# Antibody mutations at the surface of an anti-sigma factor antagonist

A tyrosine projecting from a helix, beside a leucine and an isoleucine of a nearby loop, marked the binding site on this anti-sigma factor antagonist from Bacillaceae. The binder was an antibody Fv. All structures and outcomes were computed rather than measured, with each mutation judged from a model of the complex.

Target: MNISVKLLQESTRVKGDITGEIDAFTAPILREKLAEINVTENLYIELNLKDVSYMDSTGLGVFVGFYKSVNASNGHLELTGLSSRLKRLFDITGLGEIMDIRTASEEVKIDETV

Starting Fv: VH: EVQLQQSGPVLVKPGASVKISCKASGYSLAYYYMHWVRQSNGKSLEWIGRIDDLLGLTSYKHNFKDKASLTVDKSSSTAYMELHSLTSEDSAVYYCARGKLSYWGQGTTLTVSS VL: QAVVTQESALTTSPGETVTLTCRSSTGLFASLLLVNWVQEKPDHLFTGLIAGVINRVPGVPARFSGSLIGDKAALTITGAQTEDEAIYFCALRYFVNYVFGGGTKLTVL

Structure prediction before any mutation:
């Protein structure tokens, strides 16, 4: 029943690492942390969920709400590092093709110096 | 099996409005963005905007924000684009395309002529 | 603001391998994660080929493949066929929208 949210915001990018469990108890903490992001036009936001061990529908709702706010500002939100099990929560509800979600196994290795 | 059927060609005078339809079959319209794109004579393709039916989100390229209005009718599985205050510069072929531009409608030719 | 550049025309022969390229003026890493390739045949017939750099759209022949080569996205046709004569567009996902290249006219003689 714990969550850690580490955010690094640069002028055009935000990288976040989310760790722990996302449920009705921790979801408010996650929501408040994401609200600290100054969402502007052309902001690229990557949230890495590699270390999220559990998520329920309450957690899903936090990400959906955040996605809506980013989309309203013409920003880009990407969720990365998900297990296949966590990805399935999005797929069951039809969100897997609407939101930009990549599992750890689907990551394309793209180097900034390539 | 996936098919996008667009309404037929349109000839209108400057200043008019037109509504172009895109009927989807072979999938649920709720699970993918519908994109709208135009191709002017002798020009590259130009993205206009997108709409999803699941979250009710719309996004427009800046220069189309006051030109286009995107809607969806769930009951008929049909997406619509209304174009306003038409000028001869809006004469083009207009397409609907699903998701990651995987499936395209046949195009709707719009001619704006005095 | 981003400009996407493609070769204007290429010529190949049946059975040859040809590679079409796509480059963004704003750099490729932020925009190339979501690169798509689309084919236009006569009478405005548009067909998606590659969705997201390397993923072929279902039903697209295996001779079509997408890749990254240096700072460019690439579409390779291995063993070109006469029916591959078409115009090929790349579309780069740029935040919520797509930015299209000018298209490459491929001639197969």
């Amino acid at each position: 029943m714990n969550i850690s949210v580490k955010l690094l915001q640069e002028s055009t990018r935000v990288k976040g690492d989310i760790t722990g469990e996302i449920d009705a108890f921790t979801a408010p903490i996650l929501r408040e942390k994401l609200a600290e992001i100054n969402v502007t036009e052309n902001l690229y936001i990557e949230l890495n969920l590699k270390d999220v061990s559990y998520m329920d529908s309450t957690g899903l709702g936090v990400f959906v709400g955040f996605y809506k706010s980013v989309n309203a500002s013409n920003g880009h939100l990407e969720l990365t590092g998900l297990s296949s099990r966590l990805k399935r929560l999005f797929d069951i509800t039809g969100l897997g093709e609407i939101m930009d979600i990549r599992t750890a196994s689907e990551e394309v290795k793209i180097d900034e110096t390539v | 099996e996936v098919q996008l059927q667009q309404s037929g060609p349109v000839l209108v005078k400057p200043g008019a409005s037109v509504k172009i339809s895109c009927k989807a079959s072979g999938y649920s319209l709720a699970y993918y963005y519908m994109h709208w794109v135009r191709q002017s004579n002798g020009k590259s393709l130009e993205w206009i905007g997108r709409i999803d039916d699941l979250l009710g989100l719309t996004s427009y390229k800046h220069n189309f924000k006051d030109k286009a209005s995107l809607t969806v009718d769930k009951s008929s599985s049909t997406a619509y684009m209304e174009l306003h205050s038409l000028t001869s510069e809006d004469s083009a072929v207009y397409y609907c395309a699903r998701g990651k531009l995987s499936y395209w409608g046949q195009g709707t030719t719009l001619t704006v002529s005095s | 603001q981003a400009v996407v550049t493609q070769e204007s025309a290429l010529t190949t022969s049946p059975g040859e391998t040809v590679t079409l390229t796509c480059r963004s003026s704003t750099g490729l890493f932020a925009s190339l994660l979501l690169v798509n390739w689309v084919q236009e045949k006569p009478d405005h017939l548009f067909t998606g080929l590659i969705a997201g750099v390397i993923n072929r759209v279902p039903g697209v022949p295996a001779r079509f493949s997408g890749s990254l080569i240096g700072d460019k996205a690439a579409l390779t046709i291995t063993g070109a066929q006469t029916e591959d004569e078409a115009i090929y567009f790349c579309a780069l996902r740029y935040f919520v929208n797509y930015v299209f290249g000018g298209g490459t006219k491929l001639t197969v003689l």

Numbering ran sequentially along each chain. H: and L: mark heavy- and light-chain residues, and unprefixed residues belong to the target. Each step was made on, and compared with, the best design so far, called the working design.

## The Tyr67 helix and adjoining loops

Step 1 changed H:Leu57 to Ile in CDR-H2, where the leucine lay against Tyr67, Lys68 and Asn71 of the helix. The variant scored far below the starting design and was dropped. The model could not place it reliably, leaving no contacts to explain so large an effect from an isomeric side chain.

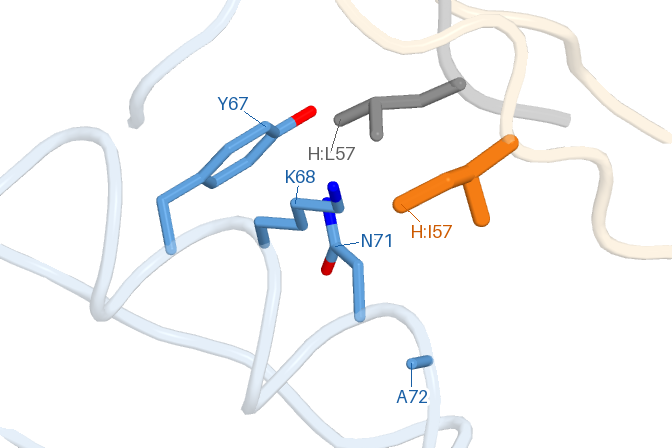
H:Leu57 to Ile beside Tyr67, Lys68 and Asn71, with the old side chain gray, the new one orange and target residues blue. Dashes in these pictures mark polar contacts in a single prediction; the text counts only contacts that most of the models share.

In step 2, L:Val96 to Thr altered a CDR-L3 residue that rested on Asn74. Computed binding fell sharply, and valine stayed. Threonine has nearly the same shape, and with the docking now uncertain, no particular contact could be blamed.

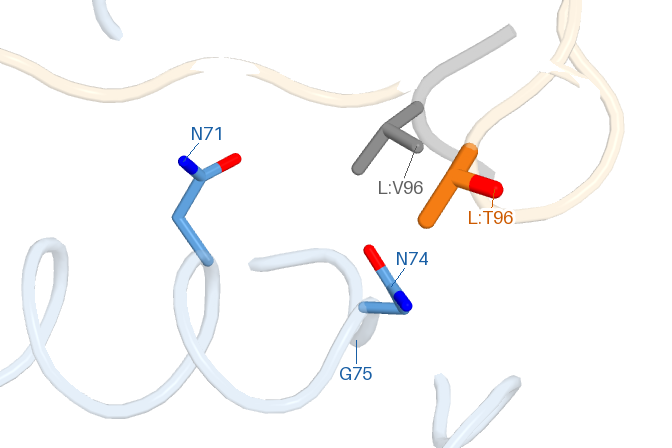
L:Val96 to Thr near Asn71, Asn74 and Gly75.

Step 3 took H:Tyr31 to Lys in CDR-H1, replacing a ring that lay against Gly94. The modelled interface improved, and this became the working design. The lysine only grazed Gly94, Glu97 and Ile98, so no firm new contact explained the gain. The bulky tyrosine may simply have suited this loop poorly.

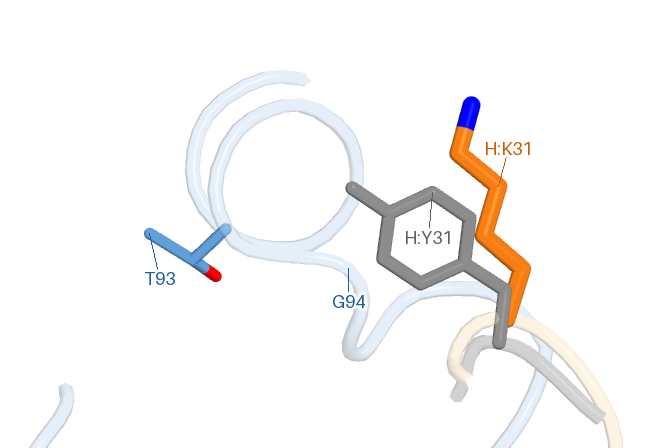
H:Tyr31 to Lys beside Thr93 and Gly94.

## The strand bearing Asp100 and Arg102

Step 4 was L:Ser31 to Glu in CDR-L1, at a residue hydrogen-bonded to Arg102 through the backbone. By the model, the variant was much less likely to bind, and it was discarded. An acid near an arginine might have seemed complementary, but no dependable pose emerged and the cause remained unclear.

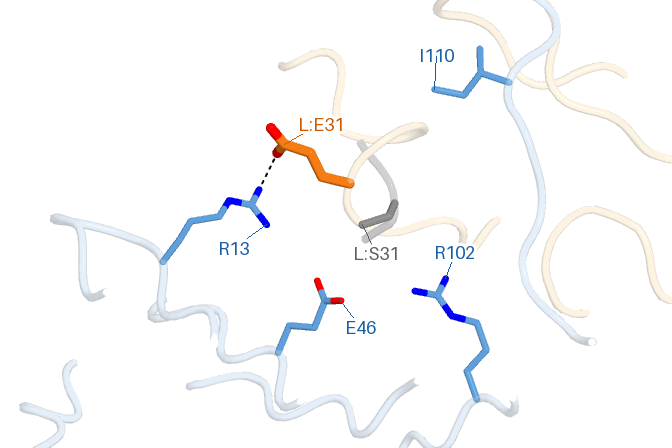
L:Ser31 to Glu with Arg13, Glu46, Arg102 and Ile110.

Step 5 changed L:Arg93 to Tyr, at a CDR-L3 position that formed a salt bridge with Asp100. This greatly underperformed in silico, so arginine was retained. The complex had no well-defined arrangement. Loss of the charge pair was a plausible cause, since a neutral tyrosine could not replace it.

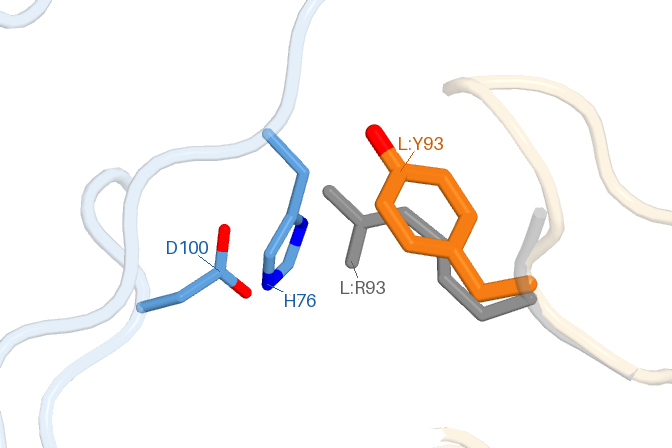
L:Arg93 to Tyr near His76 and Asp100, with the variant laid onto the earlier pose.

## The patch around Leu95 and Ile98

In step 6, H:Leu55 to Asn replaced a CDR-H2 side chain nestled among Val64, Tyr67, Lys68 and Leu95. The modelled interface deteriorated severely, and the mutation was rejected. No reliable pose was found. A polar amide was probably a poor substitute for leucine on this largely nonpolar surface.

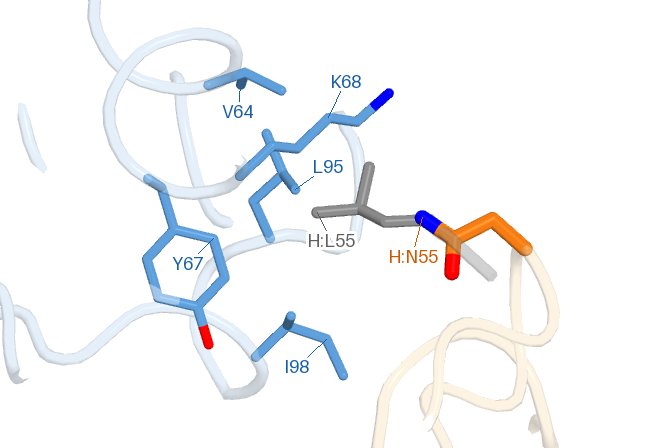
H:Leu55 to Asn among Val64, Tyr67, Lys68, Leu95 and Ile98, with the variant laid onto the earlier pose.

Step 7 made H:Asp52 to Ser in the same loop, where the aspartate pressed on Ile98. Computed binding went up, and the serine was carried forward. It only brushed Ile98, and H:Leu55 lost contact with Val64. The benefit likely came from removing a carboxylate, which is costly to shield from water, from beside a hydrophobic side chain.

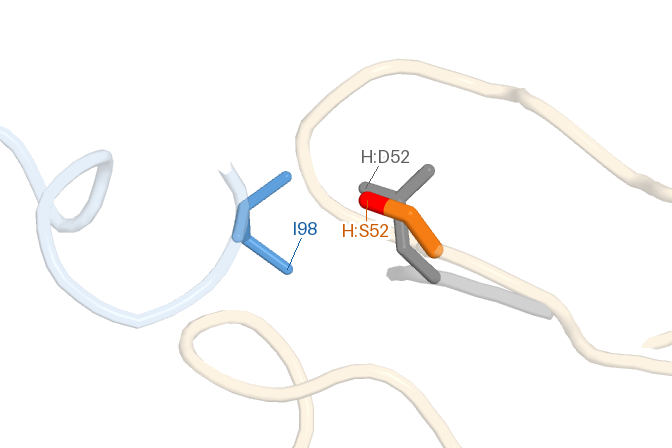
H:Asp52 to Ser beside Ile98.

Step 8 tested H:Lys31 to His, the lysine having by then settled against Gly94. The variant scored level with the working design, which kept its lysine. Histidine made the same contact, suggesting that a full positive charge was unnecessary here.

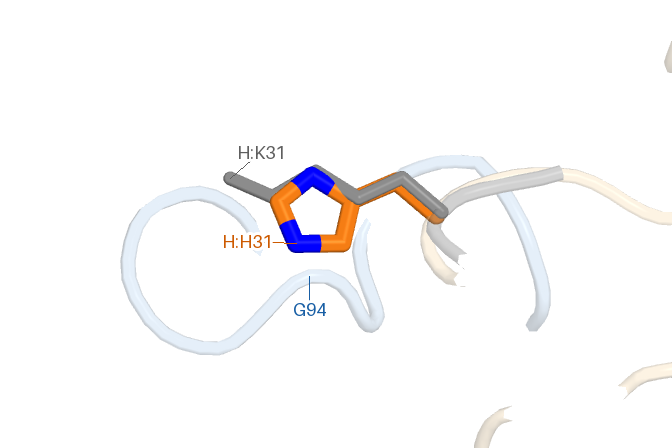
H:Lys31 to His beside Gly94.

## The light-chain footprint

Step 9 repeated L:Ser31 to Glu, with the serine now only just reaching Arg102. Computed binding was essentially unchanged, and the mutation was not adopted. The glutamate found no stable partner, while L:Ile54 gained contact with Val108. The contrast with step 4 suggested that tolerance depended on the rest of the antibody, which now carried H:Ser52.

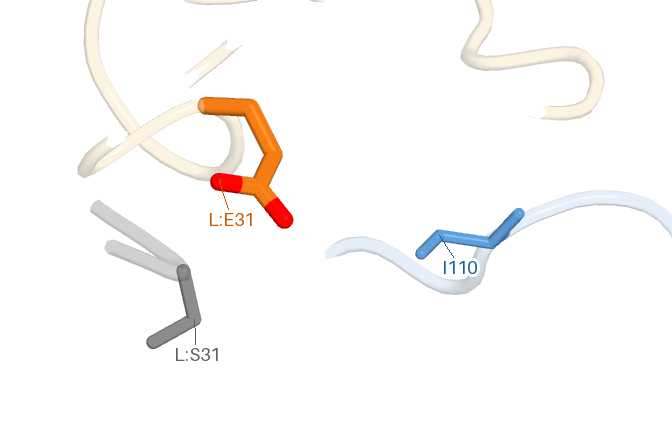
L:Ser31 to Glu near Ile110, with the old binder laid onto the new pose.

Step 10 changed L:Val96 to His, at the position lying against Asn74. It performed about as well as the working design in silico, and valine remained. The histidine touched Asn71 and Asn74 and hydrogen-bonded to Asn71 and the Gly75 backbone, while L:Val53 reached Val108. However, H:Ser59 lost its own bond to Asn71, so the gains may partly have been an exchange of partners.

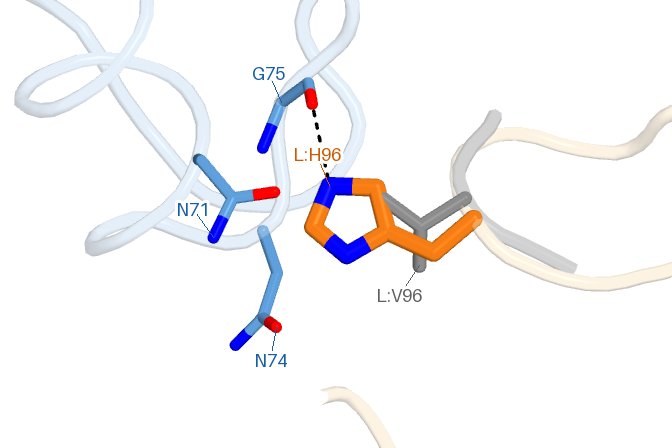
L:Val96 to His with Asn71, Asn74 and Gly75.

In step 11, L:Phe29 to Trp enlarged a CDR-L1 ring that skimmed Arg13 and Tyr44. The modelled interface neither improved nor deteriorated, and the working design stood. Tryptophan settled against Arg13, but this apparently peripheral contact added little.

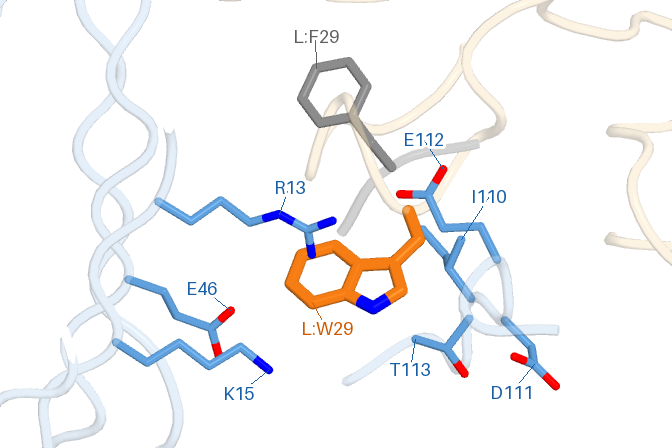
L:Phe29 to Trp with nearby residues including Arg13, Lys15, Glu46 and Ile110.

Step 12 combined H:Lys31 to His, L:Leu34 to Tyr and L:Asn97 to Leu. The lysine had rested on Gly94, the CDR-L1 leucine had grazed Arg102, and the CDR-L3 asparagine had no lasting target contact. The combination outperformed the working design in silico, and all three mutations were carried forward.

L:Tyr34 hydrogen-bonded to His76 and Glu78 and lay against His76 and Asp100. H:His31 stayed on Gly94, and L:Leu97 remained out of contact. The pose shifted, bringing H:Leu54 onto Ile98, L:Val53 onto Ile110 and L:Ile54 onto Lys109, while L:Leu68 left Val108. A ring tipped with a hydroxyl suited these polar strands, making the tyrosine a plausible contributor, although it was never tested alone.

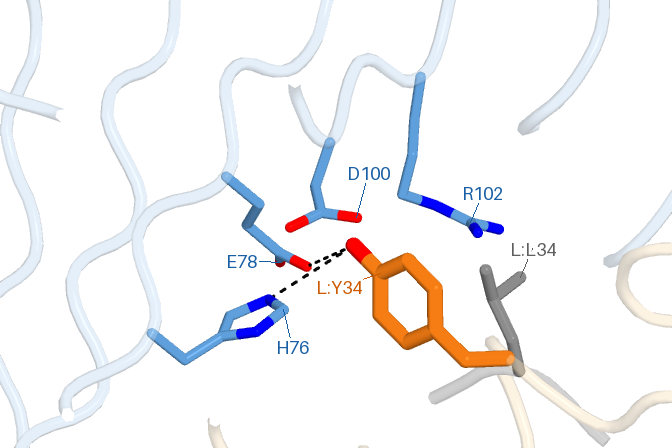
L:Leu34 to Tyr with His76, Glu78, Asp100 and Arg102.

## The helices and the polar strand surface

Step 13 revisited H:Leu57 to Ile, with the leucine still on Tyr67, Lys68 and Asn71. By the model, binding was about as likely as before, and leucine was kept. Isoleucine covered the same residues. H:Leu55 gained a backbone hydrogen bond to Lys68, while H:Leu54 left Ile98 and L:Asn55 lost its bond to Glu106. The result of step 1 thus seemed to reflect a fragile starting complex more than a strict need for leucine.

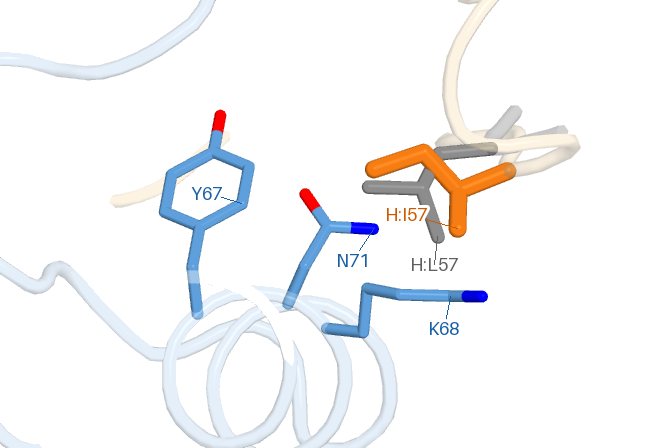
H:Leu57 to Ile against Tyr67, Lys68 and Asn71.

Step 14 introduced L:Leu28 to Ile, L:Leu33 to Asn and L:Tyr34 to His in CDR-L1. L:Leu28 had no steady partner, L:Leu33 brushed Arg102 and Ile110, and L:Tyr34 engaged His76, Glu78 and Asp100. Computed binding held steady, and none was adopted.

L:Ile28 stayed clear of the target, and L:Asn33 lay against Arg102. L:His34 kept the Glu78 hydrogen bond and Asp100 contact but not His76, suggesting that another polar ring could serve. Contacts around Val108 and Ile110 were reshuffled, H:Leu54 left Ile98, and the salt bridge from H:Lys100 in CDR-H3 to Glu97 disappeared.

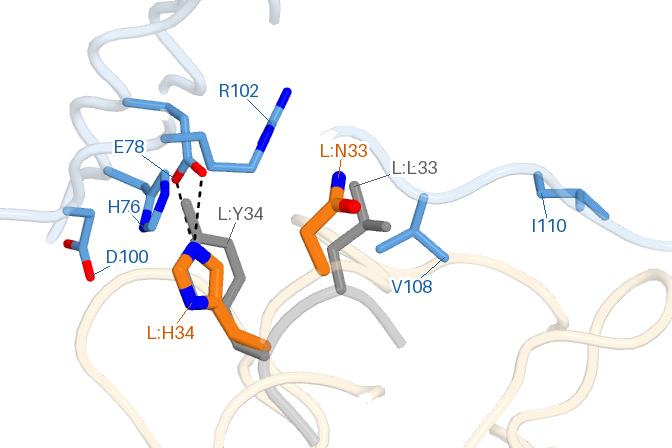
L:Tyr34 to His and L:Leu33 to Asn with His76, Glu78, Asp100, Arg102 and Ile110.

Step 15 joined H:His31 to Arg, L:Ile54 to Ser and L:Val96 to Thr. The old residues had touched Gly94, Lys109 with Ile110, and Asn71 with Asn74, respectively. The variant scored on a par with the working design and was set aside.

H:Arg31 stayed on Gly94 and hydrogen-bonded to the Asp91 backbone. L:Thr96, tolerated here unlike in step 2, added hydrogen bonds to Asn74. L:Ser54 lost touch with the target, as its CDR-L2 neighbors did with Ile110 and Glu106, and H:Leu54 left Ile98. Gains and losses may have cancelled.

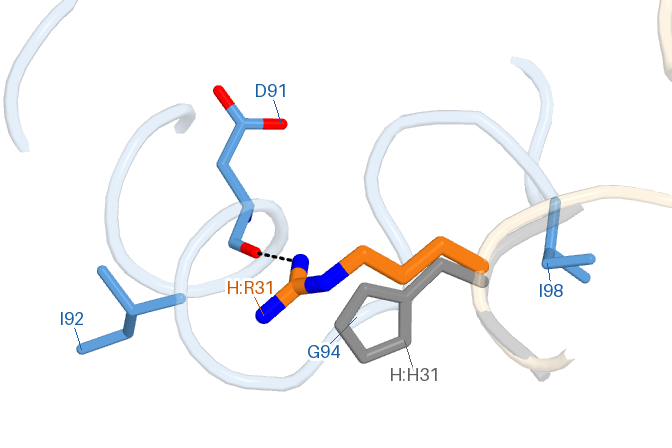
H:His31 to Arg near Asp91, Ile92, Gly94 and Ile98.

## The loops around Asn74 and Glu97

Step 16 comprised H:Arg50 to Tyr, H:Ser59 to Phe and L:Phe95 to Pro. The arginine had lightly touched Tyr67 and Asn71, and the serine Asn71. The CDR-L3 phenylalanine had spread across Asn42, Leu43, Tyr44, Gly75 and His76. The modelled interface deteriorated greatly, and the set was rejected.

H:Tyr50 grazed Asn71, H:Phe59 met Asn74, and L:Pro95 kept the phenylalanine's partners except Leu43. L:Leu68 reached Val108, but L:Val53 and L:Ile54 lost their hold on Ile110 and Lys109. Proline may have constrained the loop, or the new rings may have crowded the helix end, but the effects could not be separated.

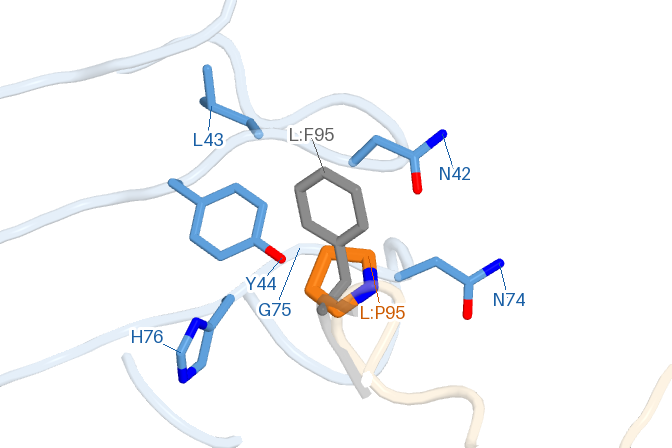
L:Phe95 to Pro with Asn42, Leu43, Tyr44, Gly75 and His76.

Step 17 changed H:Ser28 to Asn, at a position with no persistent target contact. Computed binding barely moved, and serine stayed. The asparagine was also out of reach, which probably explained the indifference, although H:Leu54 again left Ile98.

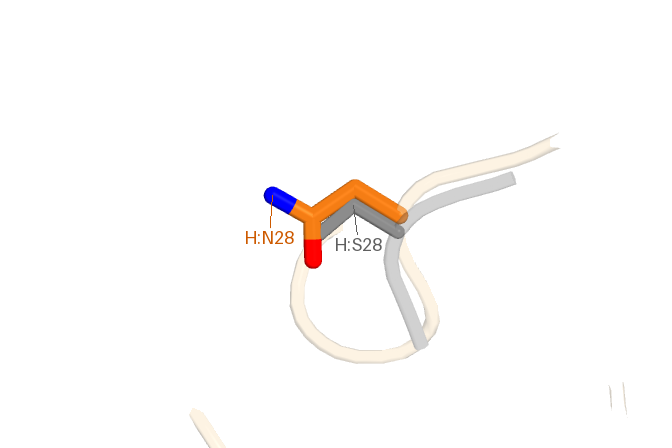
H:Ser28 to Asn, with no target residue close enough to be drawn.

Step 18 made H:Tyr32 to Val in CDR-H1, where the ring lay against Glu97. The variant underperformed in silico and was dropped. Valine only skimmed Glu97 and Ile98, and both the H:Lys100 salt bridge and the H:Leu54 contact with Ile98 were lost. Those two losses had been tolerated in step 14, so the missing ring was the likelier cause.

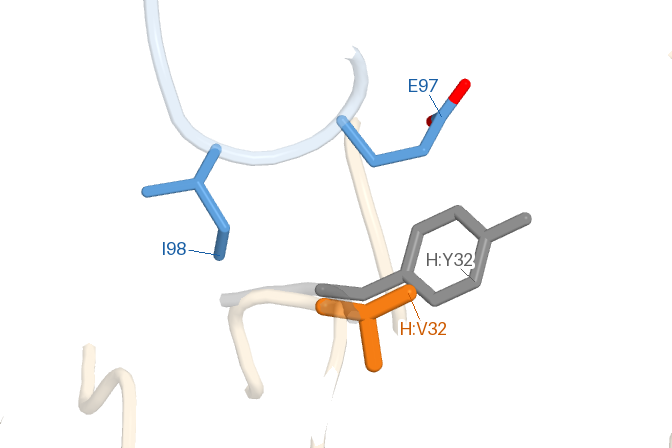
H:Tyr32 to Val beside Glu97 and Ile98.

## The resulting complex

The best design was that of step 12, which carried H:Tyr31 to His, H:Asp52 to Ser, L:Leu34 to Tyr and L:Asn97 to Leu. It scored far above the starting design, and its interface was predicted with confidence.

Final Fv: VH: EVQLQQSGPVLVKPGASVKISCKASGYSLAHYYMHWVRQSNGKSLEWIGRISDLLGLTSYKHNFKDKASLTVDKSSSTAYMELHSLTSEDSAVYYCARGKLSYWGQGTTLTVSS VL: QAVVTQESALTTSPGETVTLTCRSSTGLFASLLYVNWVQEKPDHLFTGLIAGVINRVPGVPARFSGSLIGDKAALTITGAQTEDEAIYFCALRYFVLYVFGGGTKLTVL

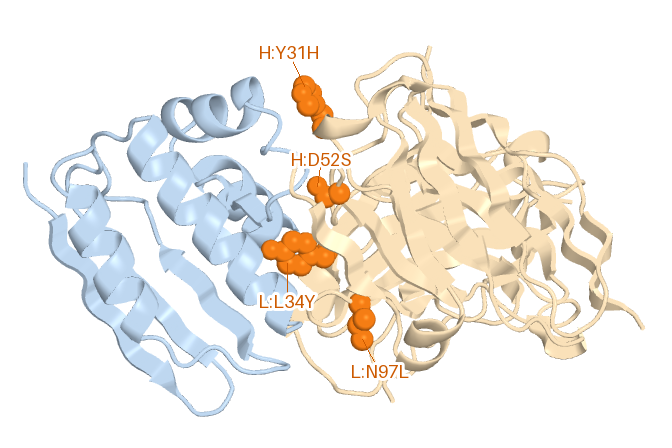
The final complex, with the target pale blue, the binder pale orange and side chains that differ from the start as orange spheres.

## Preferences of the site

On the heavy-chain side, the predictions favored nonpolar cover for Tyr67, Leu95 and Ile98. H:Leu54, H:Leu55 and H:Leu57 supplied it, alongside H:Tyr33, which hydrogen-bonded to Tyr67. They also favored a small, uncharged residue at H:52, a ring at H:32 against Glu97, and lysine or histidine over tyrosine at H:31.

On the light-chain side, the favored designs met the strands with polar groups: L:Arg93 opposite Asp100, and a hydrogen-bonding ring at L:34 facing Glu78. L:Phe95 covered the surface around Tyr44 and His76, though its contribution was not isolated. Contacts near Arg13, Asn74 and Ile110 could vary with little predicted effect.

The predictions argued against an acid beside Ile98, valine at H:32, and the combination of new rings at H:50 and H:59 with proline at L:95. They also disfavored asparagine at H:55 and tyrosine at L:93, though both were tested only on an early design that readily lost its pose. Extra hydrogen bonds alone did not reliably raise computed binding.